A lone cysteine, set in a loop between a leucine and a glycine, stands out in this target, a GCN5-related N-acetyltransferase family protein from Sphingobium (possibly just one domain of it).

Target sequence: MDELQNVRDNEGEGRYELEGEGGTAIATYDRRDGALVFTHTQVPKALEGQGIASRLIAGALADVREKGLKVVPLCGFVAGYLDRHPEDQDLLALDAPG

Starting nanobody: EVQLVESGGGLVQAGESLRLSCAASGSLANVHMVGWYRQPPGKQREGVAAIWRYDFPFYAESVKGRFAISKANAKNTVYLQMNSLRPEDTAVYYCKVWNHRGVYWGQGTQVTVSS

Computed backbone of the complex, before any changes:
Amino acid sequence: MDELQNVRDNEGEGRYELEGEGGTAIATYDRRDGALVFTHTQVPKALEGQGIASRLIAGALADVREKGLKVVPLCGFVAGYLDRHPEDQDLLALDAPG
Amino acid sequence: EVQLVESGGGLVQAGESLRLSCAASGSLANVHMVGWYRQPPGKQREGVAAIWRYDFPFYAESVKGRFAISKANAKNTVYLQMNSLRPEDTAVYYCKVWNHRGVYWGQGTQVTVSS
């Protein structure tokens, strides 16, 4: 139940990772001027099912909040998560990095 | 290249409404973001409202409940409905598009709210 603590920020590769049986789900980002621009989320086919992408994104957003960063949701998983979780929408950046 | 033309600005009294339009020369259906920004006199440009890809809108705290952003993909146009206007909303309002080729801005439309 506390799988949010298993979500890891791999800063060297610019991605959040959540390991499961059969693979690692990833949410790739570019860091820009106080924000993380989420560009791609990939869930291995072996992990497709309820909840892995949502848990990955929940853990990523918790880490973003702890680090005082904002989010630009350019991938469908992150955008969809924020649409369903208004409590996290305060993390949205108003400016596109650029 | 996307060209953006804002319209609908003007001089209004506090408490009144305005609707801004931004006509785009290209499709807005698959952009990363389209939104409205403003530059108050003597201040830096700031975000007002935006629609992210997948039609997810968000707003600056100062305009929540008063402003509404919408997008008409068939017309390649984004709108900003501004209600209950205040003198501090006085600014040049800009439309912005961010797509995979870059960021594009309109030339702006002046909104002046008198007390």

Every structure here, and every judgment that binding rises, falls or holds, comes from computation rather than measurement. Residues are numbered sequentially along each chain, not by an antibody scheme. Each candidate carries mutations in the binder and is compared with the parent sequence, the best design up to that point. The starting nanobody has no reliably placed pose on the target.

## Candidate 1

Q: What is your best estimate: does Y59R strengthen, weaken or preserve binding?

A: It roughly preserves it, by this estimate. Trading an aromatic ring for a positive charge in CDR2 leaves the pose just as uncertain, and the parent stays.

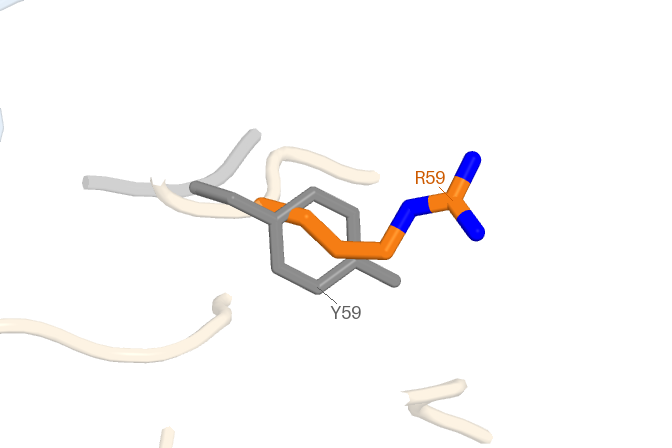
Y59R, with no target residue near enough to draw; close-ups show old side chains in gray, new ones in orange and target residues in blue. Only one of the repeated predictions is pictured each time, with dashes for its possible hydrogen bonds; the discussion ignores those that don't recur across predictions.

## Candidate 2

Q: What happens to affinity when H32I and F56Q are introduced?

A: Predicted affinity falls. CDR1 gains a hydrophobic side chain and CDR2 loses one, but neither design docks convincingly, so no contacts explain the drop.

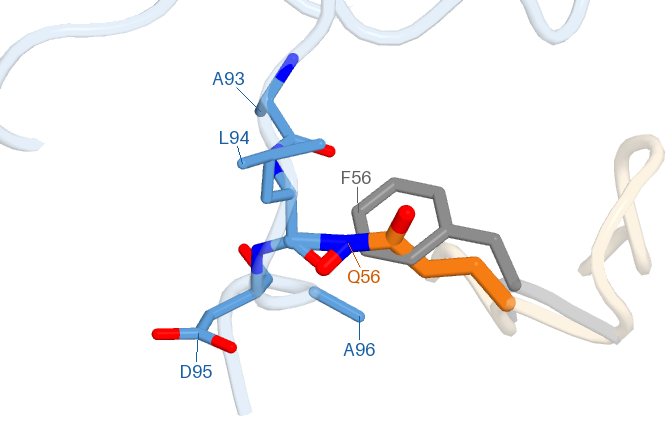
F56Q beside target Ala93, Leu94, Asp95 and Ala96, with the old binder laid onto the new pose.

## Candidate 3

Q: Any binding benefit from H32P with R53H?

A: None. The pair is a predicted liability. Proline restricts the CDR1 backbone and histidine removes most of a CDR2 side chain's charge, but without a dependable pose the cause remains open.

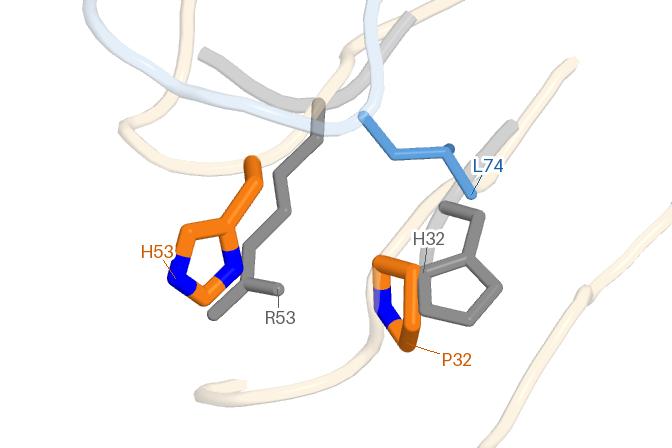
H32P and R53H with target Leu74.

## Candidate 4

Q: Is binding lost with W52F and F58W?

A: No, it is gained, according to the model. A credible pose appears, with both new CDR2 rings resting against target Leu92 and Leu94. Aromatic faces suit these greasy loop residues, though this candidate cannot divide the credit. Both mutations enter the parent sequence.

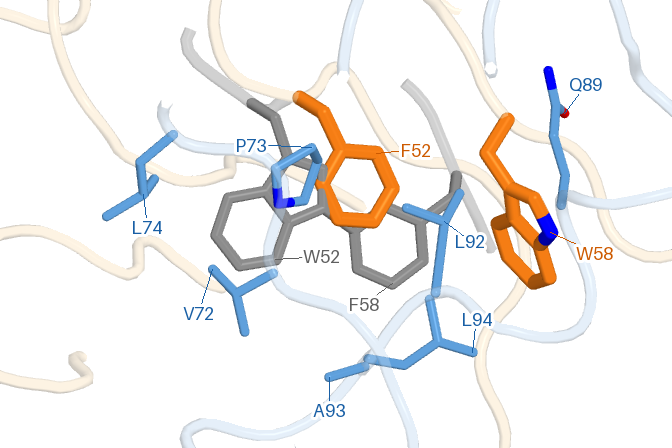
W52F and F58W among target residues including Pro73, Leu92 and Leu94.

## Candidate 5

Q: If F56W were adopted, would it be worth keeping?

A: No, predicted binding declines sharply. In the parent, CDR2's Phe56 nestles among target Pro73, Ala79, Leu82, Asp83 and Leu92, where a helix meets neighboring strand and loop residues. With tryptophan the pose becomes unreliable, suggesting that the larger ring fits this spot poorly.

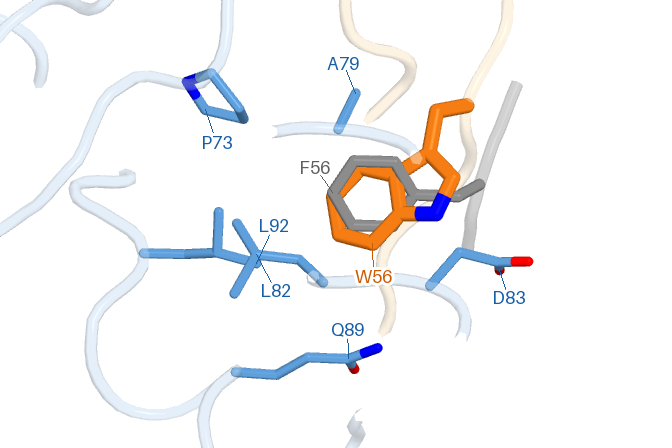
F56W with target Pro73, Ala79, Leu82, Asp83, Gln89 and Leu92.

## Candidate 6

Q: Would you estimate that A50V strengthens, weakens or preserves binding?

A: It strengthens it, by this estimate. The binder's Ala50, in CDR2, makes no consistent target contact, whereas valine just reaches target Leu94. Its two extra methyl groups may fill a small gap beside that leucine. A50V is carried forward.

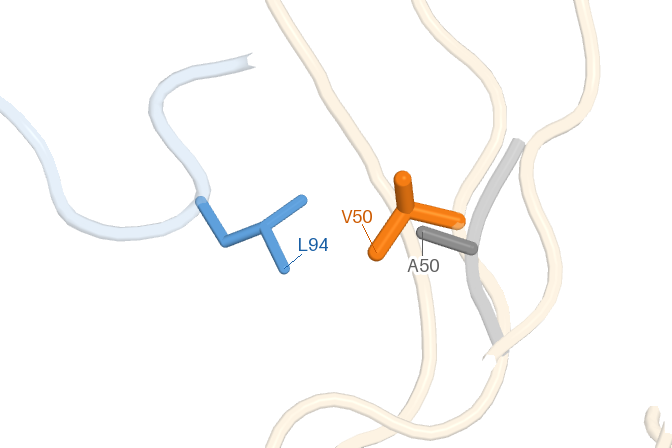
A50V beside target Leu94.

## Candidate 7

Q: How does affinity respond to F52Y together with W58F?

A: Predicted affinity falls steeply. In the parent, Phe52 lies against target Pro73 and Leu92, and Trp58 covers target Leu92 and Leu94. Adding a hydroxyl to one ring while shrinking the other leaves no trustworthy pose. Either change could disturb this hydrophobic cluster.

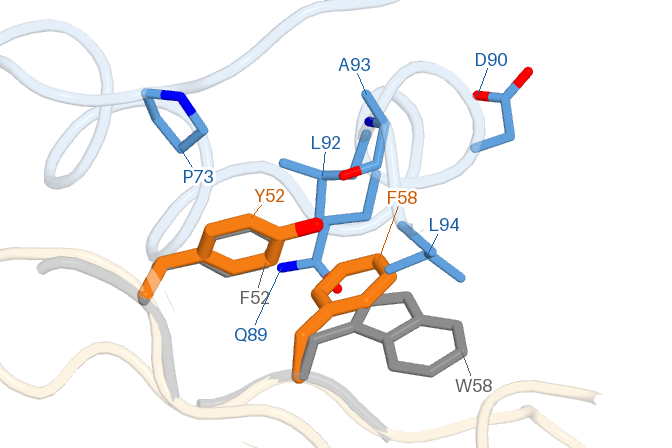
F52Y and W58F near target Pro73, Leu92 and Leu94, with the variant laid onto the earlier design's pose.

## Candidate 8

Q: Is there any binding benefit from H32N with F52Y?

A: None. They are a large predicted liability. In CDR1, Asn32 touches target Leu74 as histidine does. The binder's Tyr52 keeps target Pro73 and Leu92 and adds a hydrogen bond to the backbone of target Ala93. Elsewhere, binder Met33 gains target Ala96, while binder Phe56 loses target Ala79. The new bond may not repay the cost of taking a hydroxyl out of water, but H32N could also be responsible.

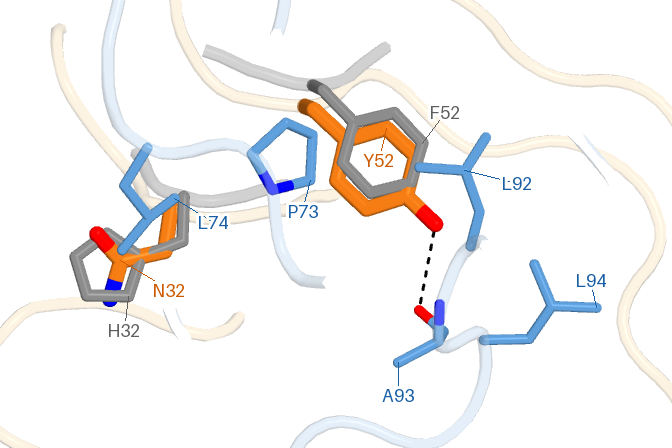
H32N and F52Y with target Pro73, Leu74, Leu92, Ala93 and Leu94.

## Candidate 9

Q: Is binding lost with W98L?

A: Yes, modelled binding declines greatly. CDR3's Trp98 spans target Val72, Ala96 and Pro97, while leucine only grazes the last two. The salt bridge from binder Lys96 to target Asp95 also disappears. Leucine is hydrophobic too, so the missing quality is probably the reach of a broad, flat ring.

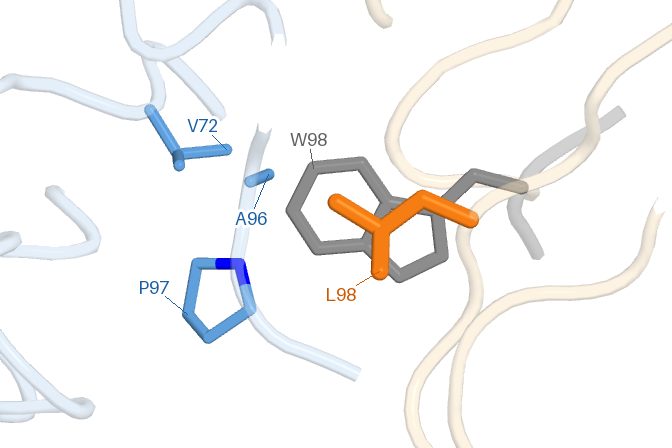
W98L with target Val72, Ala96 and Pro97.

## Candidate 10

Q: With Val50 now in the parent, would F56W be worth keeping?

A: No, binding is predicted to decline. Tryptophan keeps phenylalanine's contacts with target Pro73, Ala79, Leu82, Asp83 and Leu92, and adds a hydrogen bond to the backbone of target Ala79. The contacts alone do not explain the loss, though crowding is plausible.

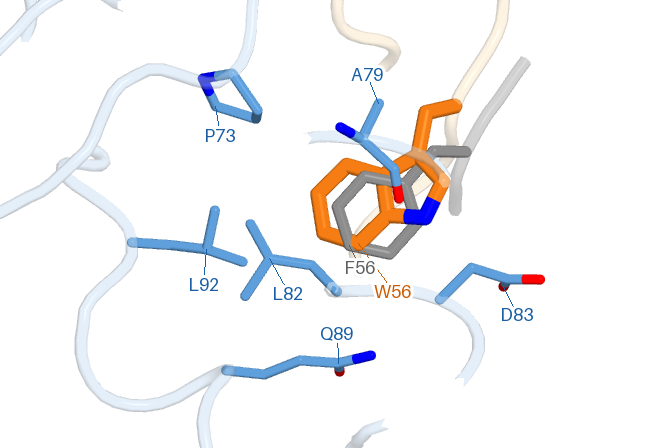
F56W among target Pro73, Ala79, Leu82, Asp83, Gln89 and Leu92.

## Candidate 11

Q: By your best estimate, does F52W strengthen, weaken or preserve binding?

A: It strengthens it, by this estimate. The restored tryptophan keeps target Pro73 and Leu92 and extends to target Ala93, probably burying more nonpolar surface. The gain comes despite losing the salt bridge between binder Lys96 and target Asp95. It also hints that F58W drove the improvement in candidate 4. Trp52 joins Val50 and Trp58 in the parent sequence.

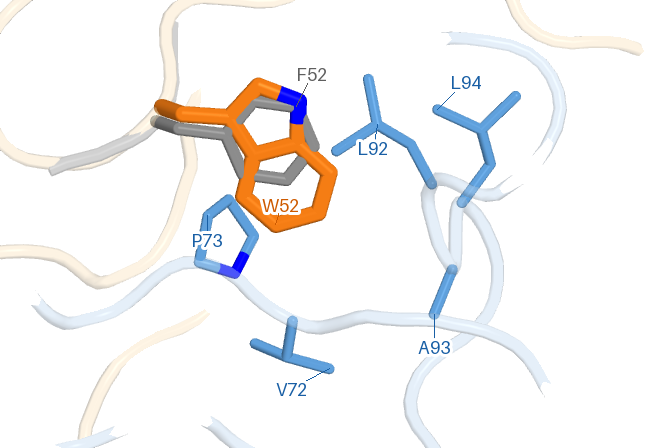
F52W with target Val72, Pro73, Leu92, Ala93 and Leu94.

## Candidate 12

Q: What happens to affinity when W52Y and F56W are introduced?

A: Predicted affinity falls a long way. The binder's Tyr52 swaps packing against target Ala93 for a hydrogen bond to its backbone. Its Trp56 hydrogen-bonds to target Asp83 but loses target Pro73 and Ala79, and its Tyr54 loses Ala79 too. Binder Tyr37 gains target Leu94, and the salt bridge to target Asp95 returns. The added polar links seem a poor exchange for the lost packing, though the two mutations cannot be separated here.

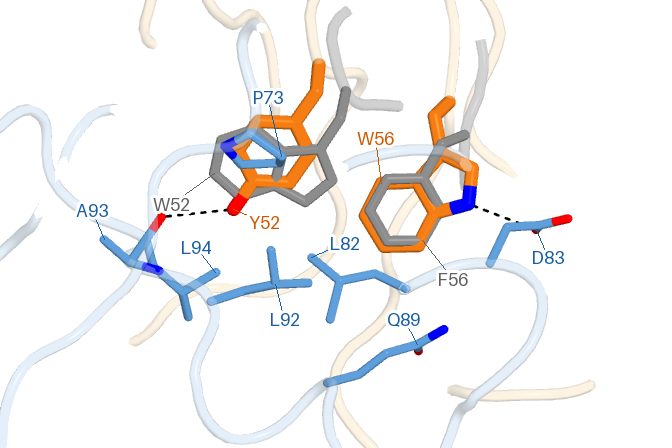
W52Y and F56W with target residues including Pro73, Asp83, Leu92 and Ala93.

## Candidate 13

Q: Any binding benefit from W58F alone?

A: None. It is a predicted liability. Phenylalanine still meets target Leu92 and Leu94 and adds Ala93, but its neighbors rearrange. Binder Trp52 trades target Leu92 for Val72, binder Arg53 leaves target Leu74, and binder Lys96 loses its hydrogen bond to the backbone of target Leu94. Binder Tyr37 and Lys96 both pick up target Asp95. The larger ring at 58 appears to hold the surrounding interface in a better arrangement.

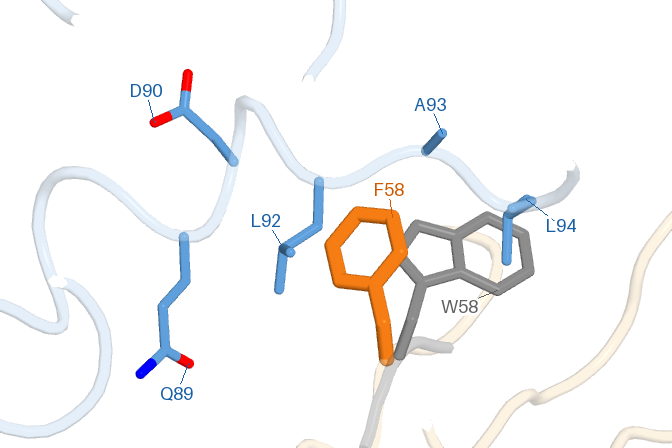
W58F near target Leu92, Ala93 and Leu94, with the old binder laid onto the new pose.

## Candidate 14

Q: Is binding lost with F56W now that the parent has Trp52?

A: Yes, computed binding declines heavily. Tryptophan gains a hydrogen bond to target Asp83 but gives up phenylalanine's contact with target Gln89. Binder Trp52 also loses target Ala93, and binder Tyr54 loses target Ala79. The extra bulk may push neighboring rings off their partners, and a poor fit would account for the losses in all three parents.

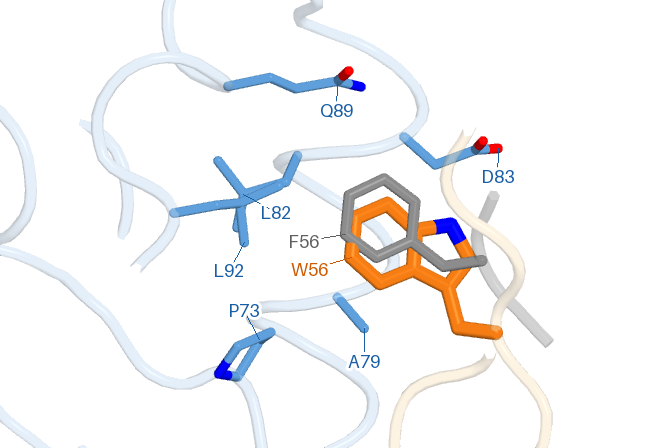
F56W beside target Pro73, Ala79, Leu82, Asp83, Gln89 and Leu92.

## Candidate 15

Q: If V50L were adopted, would it be worth keeping?

A: No, binding is expected to decline. Leucine brushes target Leu94 just as lightly as valine, so the contacts do not explain the difference. Since valine also beats alanine, a compact, branched shape may fit best here.

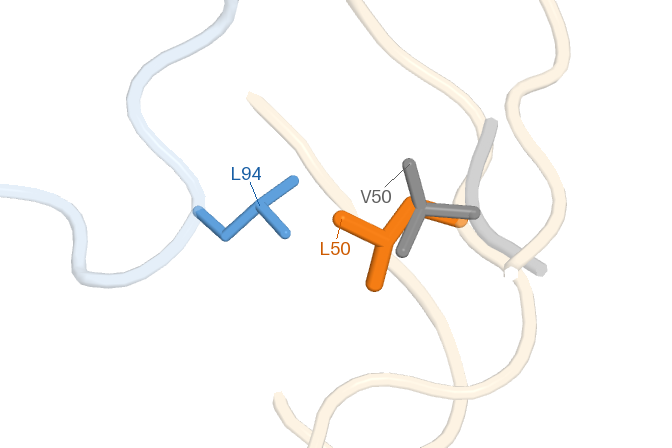
V50L beside target Leu94.

## Candidate 16

Q: What is your estimate for R53Y: stronger, weaker or preserved binding?

A: Weaker, by this estimate. Both side chains lie against target Leu74 from CDR2, and no contact change accounts for the result. Arginine's flexible stem may accommodate the leucine better than a rigid ring does.

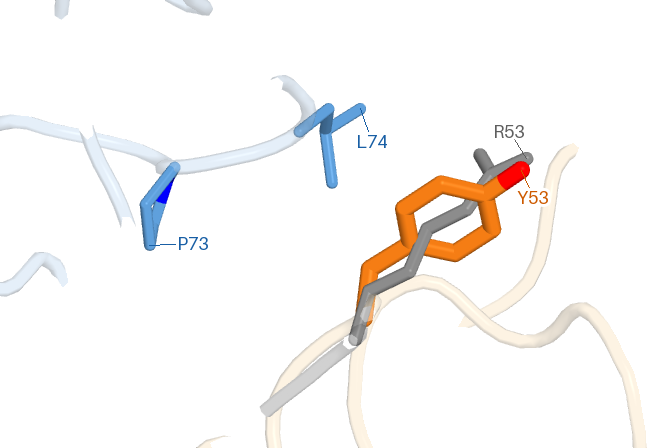
R53Y with target Pro73 and Leu74.

## Candidate 17

Q: What do W52Y and V103I together do to affinity?

A: Predicted affinity falls sharply. In CDR3, isoleucine turns valine's glancing touch on target Ala96 into fuller packing. The binder's Tyr52 again replaces packing on target Ala93 with a backbone hydrogen bond. Binder Arg53, Tyr54 and Lys96 lose their links to target Leu74, Ala79 and Leu94, respectively. Tyr52 is a likely culprit because every candidate carrying it fares much worse, but it is never tested alone.

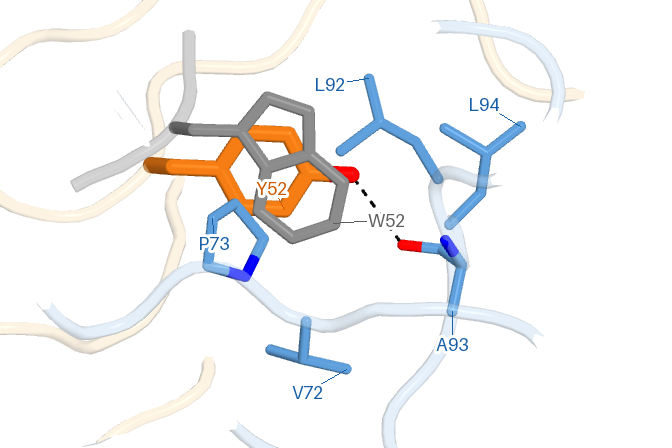
W52Y with target Val72, Pro73, Leu92, Ala93 and Leu94.

## What the target wants

The best design is candidate 11, which differs from the start only by A50V and F58W. It is predicted to bind far better than the starting nanobody, with moderate confidence in the modelled interface.

Final sequence: EVQLVESGGGLVQAGESLRLSCAASGSLANVHMVGWYRQPPGKQREGVAVIWRYDFPWYAESVKGRFAISKANAKNTVYLQMNSLRPEDTAVYYCKVWNHRGVYWGQGTQVTVSS

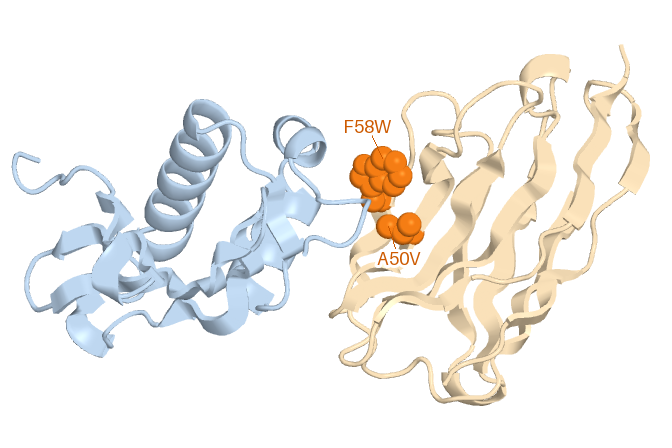
The whole final complex, with the target in pale blue, the binder in pale orange and the side chains that differ from the start as orange spheres.

The predictions favor aromatic side chains, each sized to its place, over a largely hydrophobic patch. The binder's Trp52 covers target Pro73, Leu92 and Ala93, its Trp58 covers Leu92 and Leu94, and its Trp98 spans Val72, Ala96 and Pro97. Binder position 56 prefers phenylalanine against the target helix bearing Ala79, Leu82 and Asp83, while position 50 prefers valine near target Leu94.

Around this core, binder His32 and Arg53 meet target Leu74. Binder Tyr54 lies along target Leu74, Cys75, Gly76 and Ala79, Met33 rests on target Leu94, and framework Tyr37 and CDR3 Lys96 hydrogen-bond to that leucine's backbone. These last four binder positions are never varied, so their preferences are untested.

The predictions argue against smaller side chains at binder positions 58 and 98, larger ones at 50 and 56, and tyrosine at 53 and probably 52. They favor keeping the rings well packed over adding a hydrogen bond or salt bridge at the expense of that fit.